# Reading the interface between a minibinder and a GAF domain protein

The target is a GAF domain-containing protein from Bacillota, and the sequence shown may be just one domain of it.

Target sequence: MQEKFLDELFEKIQDTTGIEDIGYHEIRDGRLHPIYKTKTNALAMEQWKNIHAKNVVYIEEHKILMKIAEEKEPIAISDVNRNELSSNAFFLFGIDSILVVPVMKSETLEGIICIASIGQPHEFTFEEIKKCETLIKDYMNR

The starting binder has 70 residues: MSGRERRLQRKLDGAYGRLEELNRQIQATIDRIANDDGADEDALIEELRSLFNQAAATREYARRLVRALQ

Predicted structure:
């Protein structure tokens, strides 16, 4: 995956949502592998990957990720503190609200894009979710 | 609303407040990792793990309270 390509996608998602913290994770061997994130926050790419390496996220341990894997549809959580689907993984980076979008290659779940509001809650509208899903499909599946 | 239900709801509100507090502490720890060049990054990551574990325990407690209120 080309970094410039992901930078362009993340910019369009930022334009759509107003959210700066966006990351792409591959799914391999039943777990998340951090690949790339936005450069707009102060946390360096290597620091972000290091934190993830020390706190591995296994799909089967998280309801939201299991639901993503089963249904292959985006899931939005406006308050990670109060939602039953919420994952302890969201607390690793202090996320307040999150939109998780599956990245499909053919019918295979290849990864997820996480659009994370940190420091304030965010209400993801149906229109926002659909635009993000379309952008991701356009950029990731050509 | 029964007295039992009121007590459980107060505990649940407390757990949600604790989760919010923990989330803000995690945000502050991330900010230090990102911005404090002199800080011991490994120690901060271990502090992050401790906060994460506290959040996990608090969330499980909150889940039990939700079930008890149903």
């Amino acid at each position: 995956m080309q970094e410039k390509f992901l930078d362009e996608l993340f910019e369009k998602i930022q334009d759509t949502t107003g959210i700066e913290d966006i990351g792409y994770h591959e799914i391999r061997d039943g777990r998340l592998h951090p690949i790339y994130k936005t450069k707009t926050n102060a946390l360096a790419m290597e620091q972000w990957k290091n934190i993830h390496a020390k706190n591995v996220v296994y799909i089967e341990e998280h309801k939201i990720l299991m639901k993503i894997a089963e249904e292959k549809e985006p899931i939005a959580i406006s308050d990670v503190n109060r939602n039953e689907l919420s994952s302890n993984a969201f607390f690793l980076f202090g996320i307040d609200s999150i939109l998780v979008v599956p990245v499909m290659k053919s019918e295979t779940l290849e990864g997820i894009i996480c659009i994370a509001s940190i420091g304030q809650p965010h209400e993801f509208t149906f229109e926002e979710i659909k635009k993000c899903e379309t952008l991701i499909k356009d950029y990731m599946n050509r | 609303m029964s007295g039992r239900e009121r007590r459980l709801q107060r505990k649940l509100d407390g757990a949600y407040g604790r989760l919010e507090e923990l989330n803000r502490q995690i945000q502050a720890t991330i900010d230090r990792i990102a911005n404090d060049d002199g800080a011991d990054e490994d120690a901060l990551i271990e502090e992050l793990r401790s906060l994460f574990n506290q959040a996990a325990a608090t969330r499980e407690y909150a889940r039990r309270l939700v079930r008890a209120l149903q």

The site includes the target's A42, L43, Q47, I51 and K54, much of the stretch from V80 to D96, and I118. The binder lays two helices across it. All structures and binding outcomes here are computational predictions, and none comes from an assay.

Each round edits the incumbent, the best design so far. Edited positions always belong to the binder.

## Around the target's F91 and F93

Round 1 changes I to L at position 26 and R to A at position 59. I26 rests on the target's F91, F93 and G94, while R59 touches target F91 and hydrogen-bonds to N88 and the V80 backbone. How does this pair fare?

Result: It is predicted to be very harmful, and no reliable bound arrangement emerges. Alanine probably gives up too much contact, though leucine's different branching could also matter.

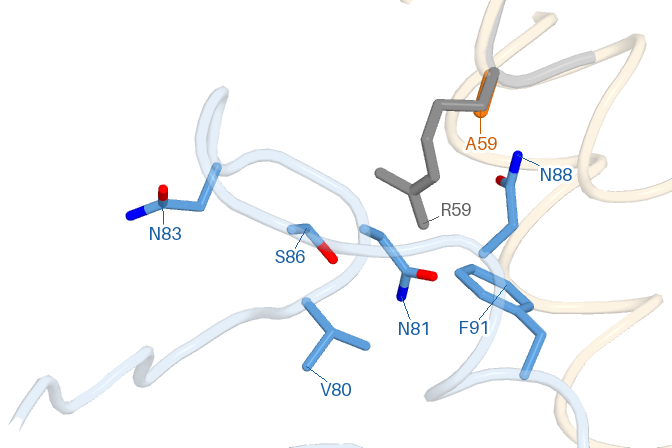
R to A at position 59 on the incumbent's pose, with the old side chain gray, the new one orange, and target V80, N81, N83, S86, N88 and F91 blue. These views use one predicted model apiece and draw its polar contacts as dashes; only those that persist from model to model count as bonds in the text.

Round 2 changes I to L at position 30, which lies against the target's L43 and F93, and R to H at position 59, the arginine that reaches target V80, N88 and F91. What do these swaps do?

Result: Together they are predicted to be helpful, and both enter the incumbent. L30 keeps the same partners. H59 touches the target's S86 and F91 and hydrogen-bonds to its N83 backbone. Binder R63 gains hydrogen bonds to the target backbone at E84 and S86, while some contact with target G94 is lost. Histidine may suit this spot by combining a flat ring with hydrogen bonding, but neither edit is tested alone.

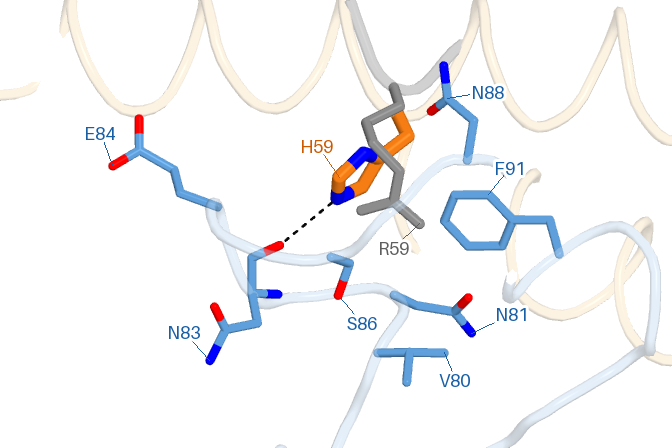
R to H at position 59, with target V80, N81, N83, E84, S86, N88 and F91.

## Helix 1 and the target's L43

Round 3 changes E to W at position 20, which only grazes target N81, and L to M at position 30, beside target L43 and F93. How are a large ring and a flexible chain received?

Result: The prediction is that they are harmful, so the incumbent stays. W20 still hardly reaches target N81, M30 keeps leucine's partners, and binder R24 gains a salt bridge to target D96. The contacts do not explain the decline.

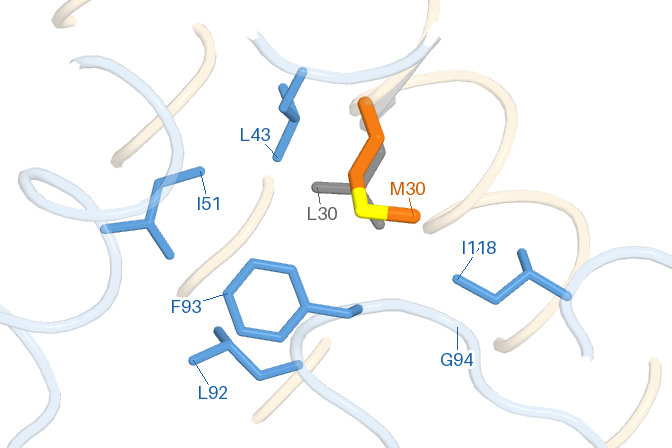
L to M at position 30, with target L43, I51, L92, F93, G94 and I118.

Round 4 changes Y to E at position 16 and I to V at position 33. Y16 leans on target R82, while I33 touches target L43 and hydrogen-bonds through its backbone to target Q47. What follows?

Result: The edits are predicted to be severely harmful, leaving the binder without a dependable placement. Glutamate might pair with arginine in principle, but losing the aromatic face, or shortening the side chain at 33, may cost more.

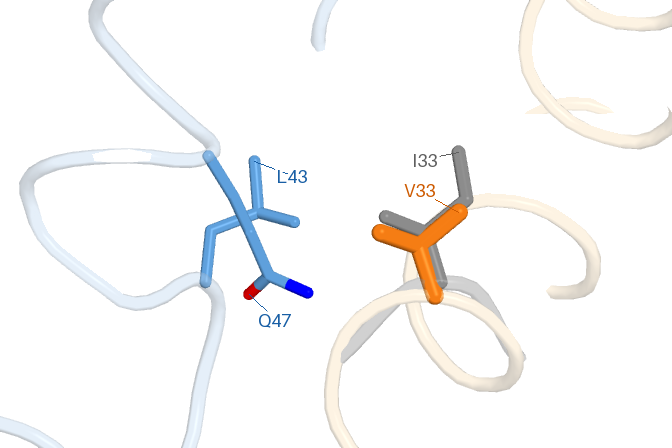
I to V at position 33 on the incumbent's pose, with target L43 and Q47.

Round 5 changes L to V at position 30, against target L43 and F93, and F to I at position 52, against target N88 and L92. What happens when both side chains branch closer to the backbone?

Result: A strongly harmful effect is predicted, and the complex is uncertain. Valine may fall short of the hydrophobic patch, and beta-branched residues generally favor helices less than leucine does.

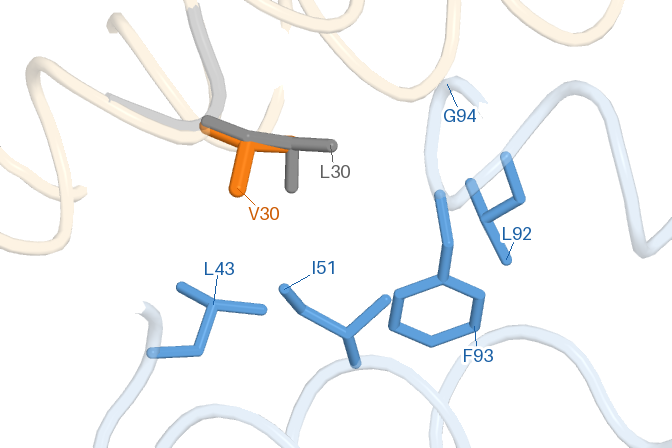
L to V at position 30 on the incumbent's pose, with target L43, I51, L92, F93 and G94.

Round 6 changes E to D at position 20, at the fringe of target N81, and L to E at position 30, on target L43 and F93. How do these acidic residues do?

Result: They are predicted to be very harmful, with no convincing pose. A likely cause is the cost of stripping water from a charged group to place it against nonpolar side chains.

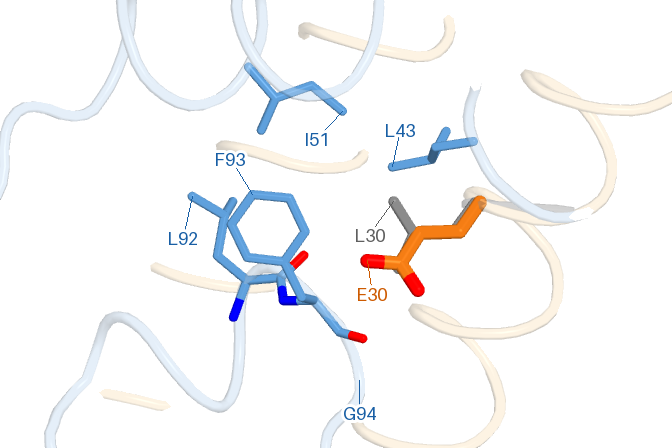
L to E at position 30 on the incumbent's pose, with target L43, I51, L92, F93 and G94.

## Along helix 2

Round 7 changes R to S at position 49 and R to M at position 63. R49 only brushes the target's K54 and N55. Binder R63 touches target E84 and hydrogen-bonds to the E84 and S86 backbones, but also lies near the target's positively charged K63. What comes of replacing both arginines?

Result: This is predicted to be helpful, and both edits are carried forward. S49 makes no lasting contact, and M63 settles against target R82 and E84. Binder H59 trades contact with target S86 for N81. Easing charge repulsion while keeping a long side chain for packing plausibly outweighs the lost hydrogen bonds, although S49 may contribute.

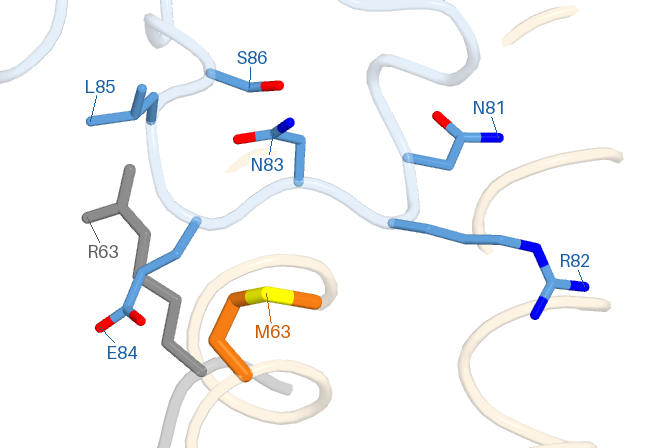
R to M at position 63, with target N81 through S86.

Round 8 changes F to A at position 52, which contacts target N88 and L92, and A to T at position 56, which skims target N88. What if one side chain shrinks while its neighbor a turn away grows?

Result: The combination is predicted to be helpful, and both edits join the incumbent. A52 still reaches target L92, while T56 lightly touches target N88 and F91. Binder D42 gains a salt bridge with target K54. Removing the ring may let helix 2 sit more comfortably, but the two edits cannot be separated.

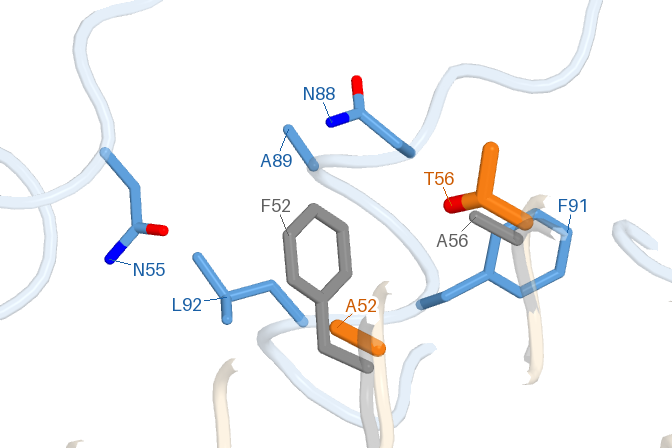
F to A at position 52 and A to T at position 56, with target N55, N88, A89, F91 and L92.

Round 9 changes A to E at position 43, which has no consistent target contact, and M to S at position 63, which lies along target R82 and E84. What is the effect of making both polar?

Result: It is predicted to be highly harmful, and the binder finds no clear seat. Serine is uncharged like methionine but much shorter, which suggests that packing matters at 63. The added charge at 43 could also be responsible.

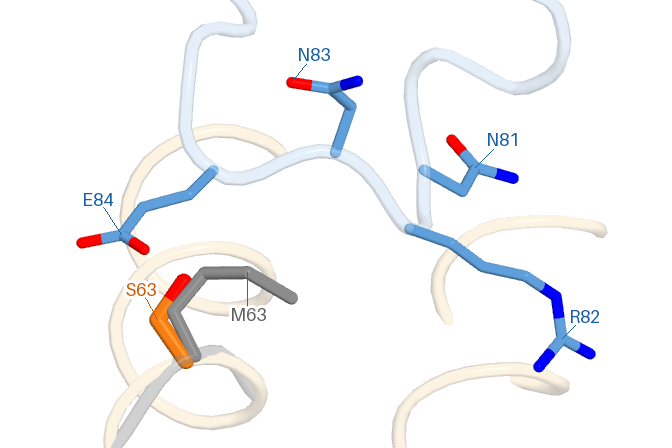
M to S at position 63 on the incumbent's pose, with target N81, R82, N83 and E84.

## Across the two helices

Round 10 changes A to F at position 34, next to target A42 and L43, and A to M at position 52, next to target L92. How does the site respond to more hydrophobic bulk?

Result: The pair is predicted to be harmful and is dropped. F34 spreads over target N41 through A44, and M52 reaches target N88, F91 and L92. However, binder I33 loses target L43, and binder R24 loses its salt bridge to target D96. Larger side chains may gain local contacts by displacing others.

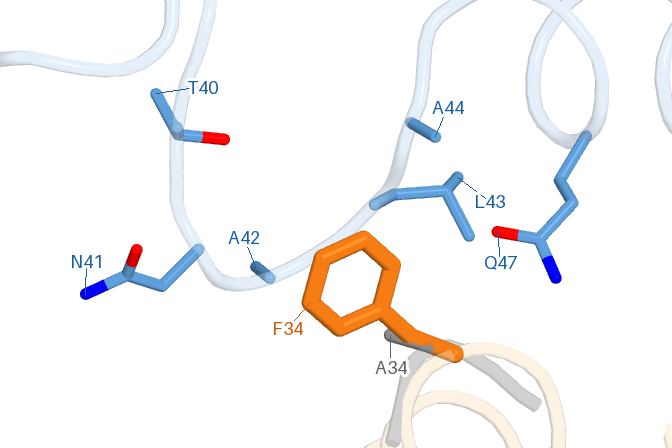
A to F at position 34, with target T40, N41, A42, L43, A44 and Q47.

Round 11 changes N to D at position 23 and A to I at position 55. N23 touches target G94 and hydrogen-bonds to target D96, while A55 sits against target F91. What would you expect?

Result: The edits are predicted to be very harmful, yielding no trustworthy complex. Aspartate lacks asparagine's side-chain hydrogen-bond donor and may repel target D96, while isoleucine may crowd target F91.

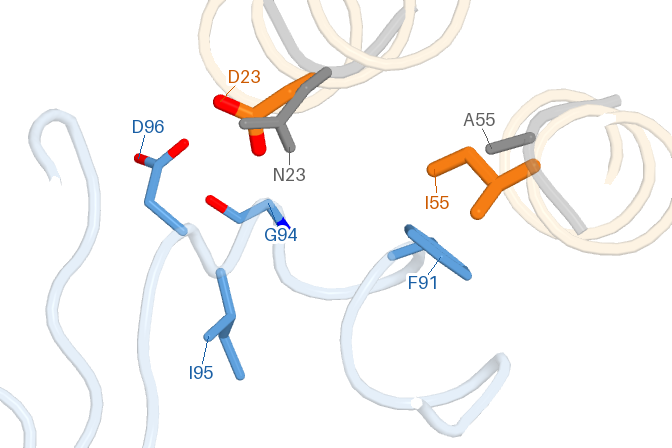
N to D at position 23 and A to I at position 55 on the incumbent's pose, with target F91, G94, I95 and D96.

## From the target's N81 to its A42 loop

Round 12 changes E to Y at position 20, barely in reach of target N81, and L to A at position 30, against target L43 and F93. What does moving bulk from one spot to the other do?

Result: The move is predicted to be strongly harmful, and the pose is unresolved. Alanine probably leaves the hydrophobic patch uncovered, a loss that a peripheral tyrosine is unlikely to offset.

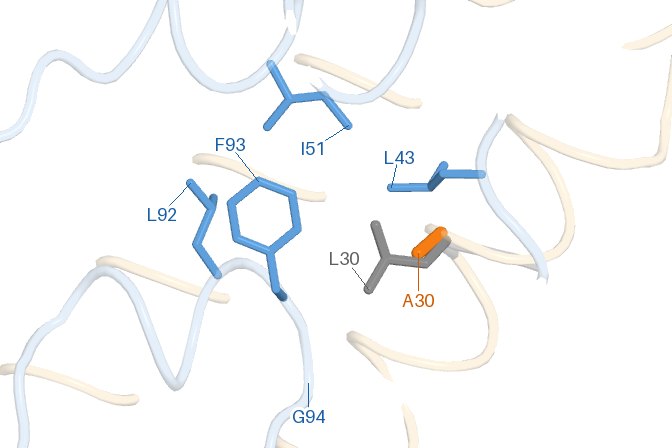
L to A at position 30 on the incumbent's pose, with target L43, I51, L92, F93 and G94.

Round 13 changes L to F at position 19, which touches target N81, and A to H at position 34, which touches target A42 and L43. How do rings fare here?

Result: They are predicted to be severely harmful, with no reliable binding mode. Either ring could be too bulky for its place, though there are no dependable new contacts to confirm this.

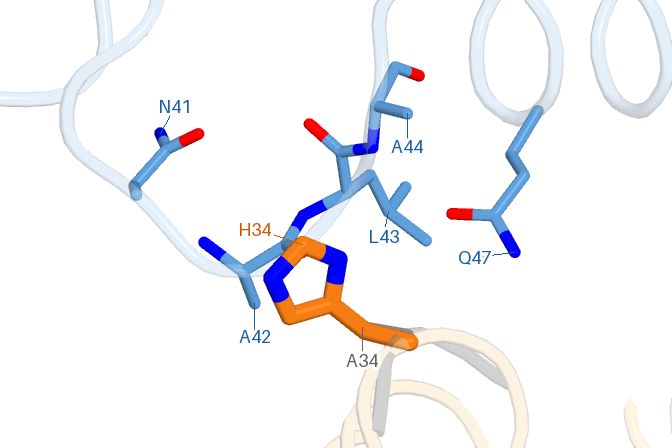
A to H at position 34 on the incumbent's pose, with target N41, A42, L43, A44 and Q47.

Round 14 pairs L to F at position 19, beside target N81, with I to E at position 33. I33 rests on target L43, and its backbone hydrogen-bonds to target Q47. How does this pairing compare with the incumbent?

Result: The prediction is again very harmful, with the binder's placement in doubt. Glutamate is probably a poor partner for target L43. F19 is also suspect, but it never appears alone.

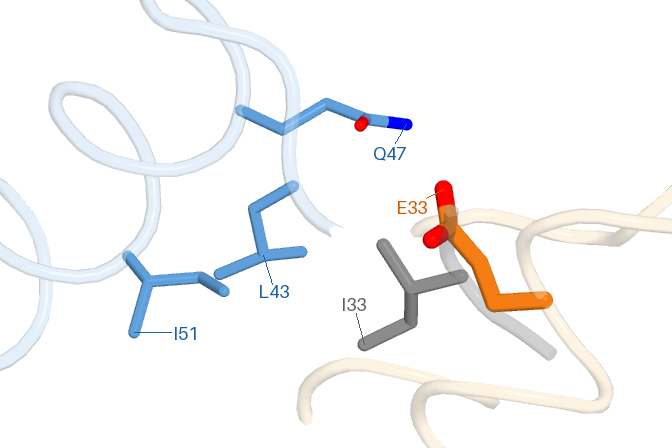
I to E at position 33 on the incumbent's pose, with target L43, Q47 and I51.

Round 15 changes Y to G at position 16, against target R82, and I to V at position 26, now against target F91. What does trimming both do?

Result: Trimming is predicted to be highly harmful, and no settled pose appears. Glycine removes the ring and tends to loosen helices, while valine may cover target F91 less well.

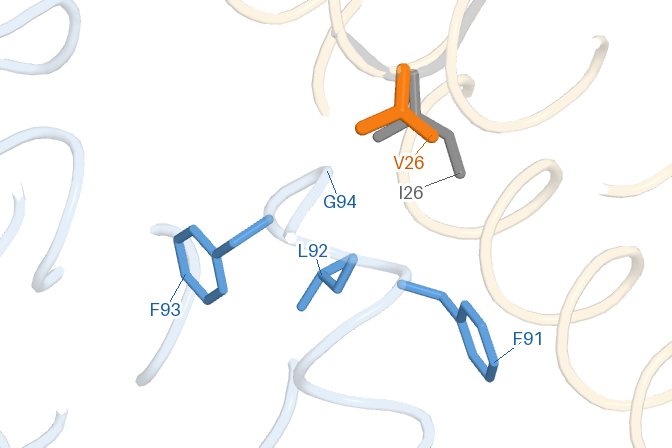
I to V at position 26 on the incumbent's pose, with target F91, L92, F93 and G94.

Round 16 changes A to S at position 34, which meets target A42 and L43, and E to Y at position 41, which hydrogen-bonds to target Q47. How do two hydroxyl-bearing residues perform?

Result: They are predicted to be very harmful, and the incumbent stands. Neither S34 nor Y41 holds a steady contact with the target. This end of the binder may depend on the small nonpolar contact, the hydrogen bond, or both.

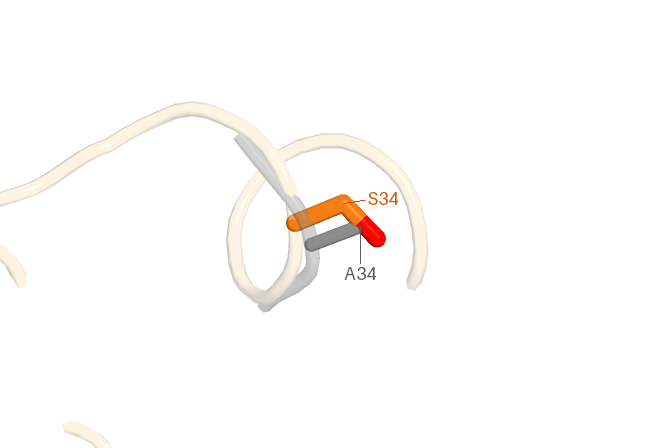
A to S at position 34, with the incumbent laid onto the variant's pose and no target residue near enough to draw.

## The whole interface

The best design is the incumbent from round 8, which is predicted to be far better than the start. It carries L30 and H59 from round 2, S49 and M63 from round 7, and A52 and T56 from round 8.

Its sequence: MSGRERRLQRKLDGAYGRLEELNRQIQATLDRIANDDGADEDALIEELSSLANQATATHEYAMRLVRALQ

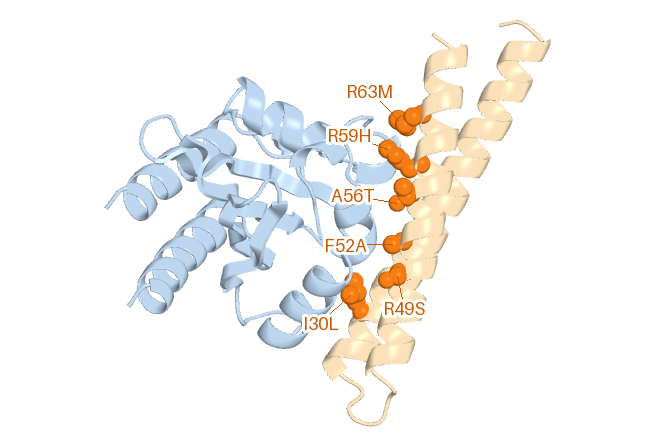
The final complex, with the target pale blue, the binder pale orange, and side chains that differ from the start as orange spheres.

Because the edits come in pairs, preferences at single positions are inferences. The predictions favor a close hydrophobic fit over the target's L43, I51, F91, L92 and F93, supplied by binder I26, L30, I33, I45 and L48. Alanine is favored at 34, 52 and 55, where larger residues appear only in less favored designs.

Around that core, the predictions favor neutral amides at binder positions 23 and 27 for the target's G94 and D96, with binder R24 also pairing with D96. Acidic residues at 41 and 42 meet the target's Q47 and K54. Along the target's N81 to E84, the favored set is an aromatic ring at 16, leucine at 19, histidine at 59 and a long, uncharged side chain at 63.

The predictions disfavor designs with shortened side chains at 16, 26, 30, 33 or 63, alanine at 59, or negative charge facing the target's hydrophobic patch or D96. They also give no support to adding bulk simply to touch more of the target.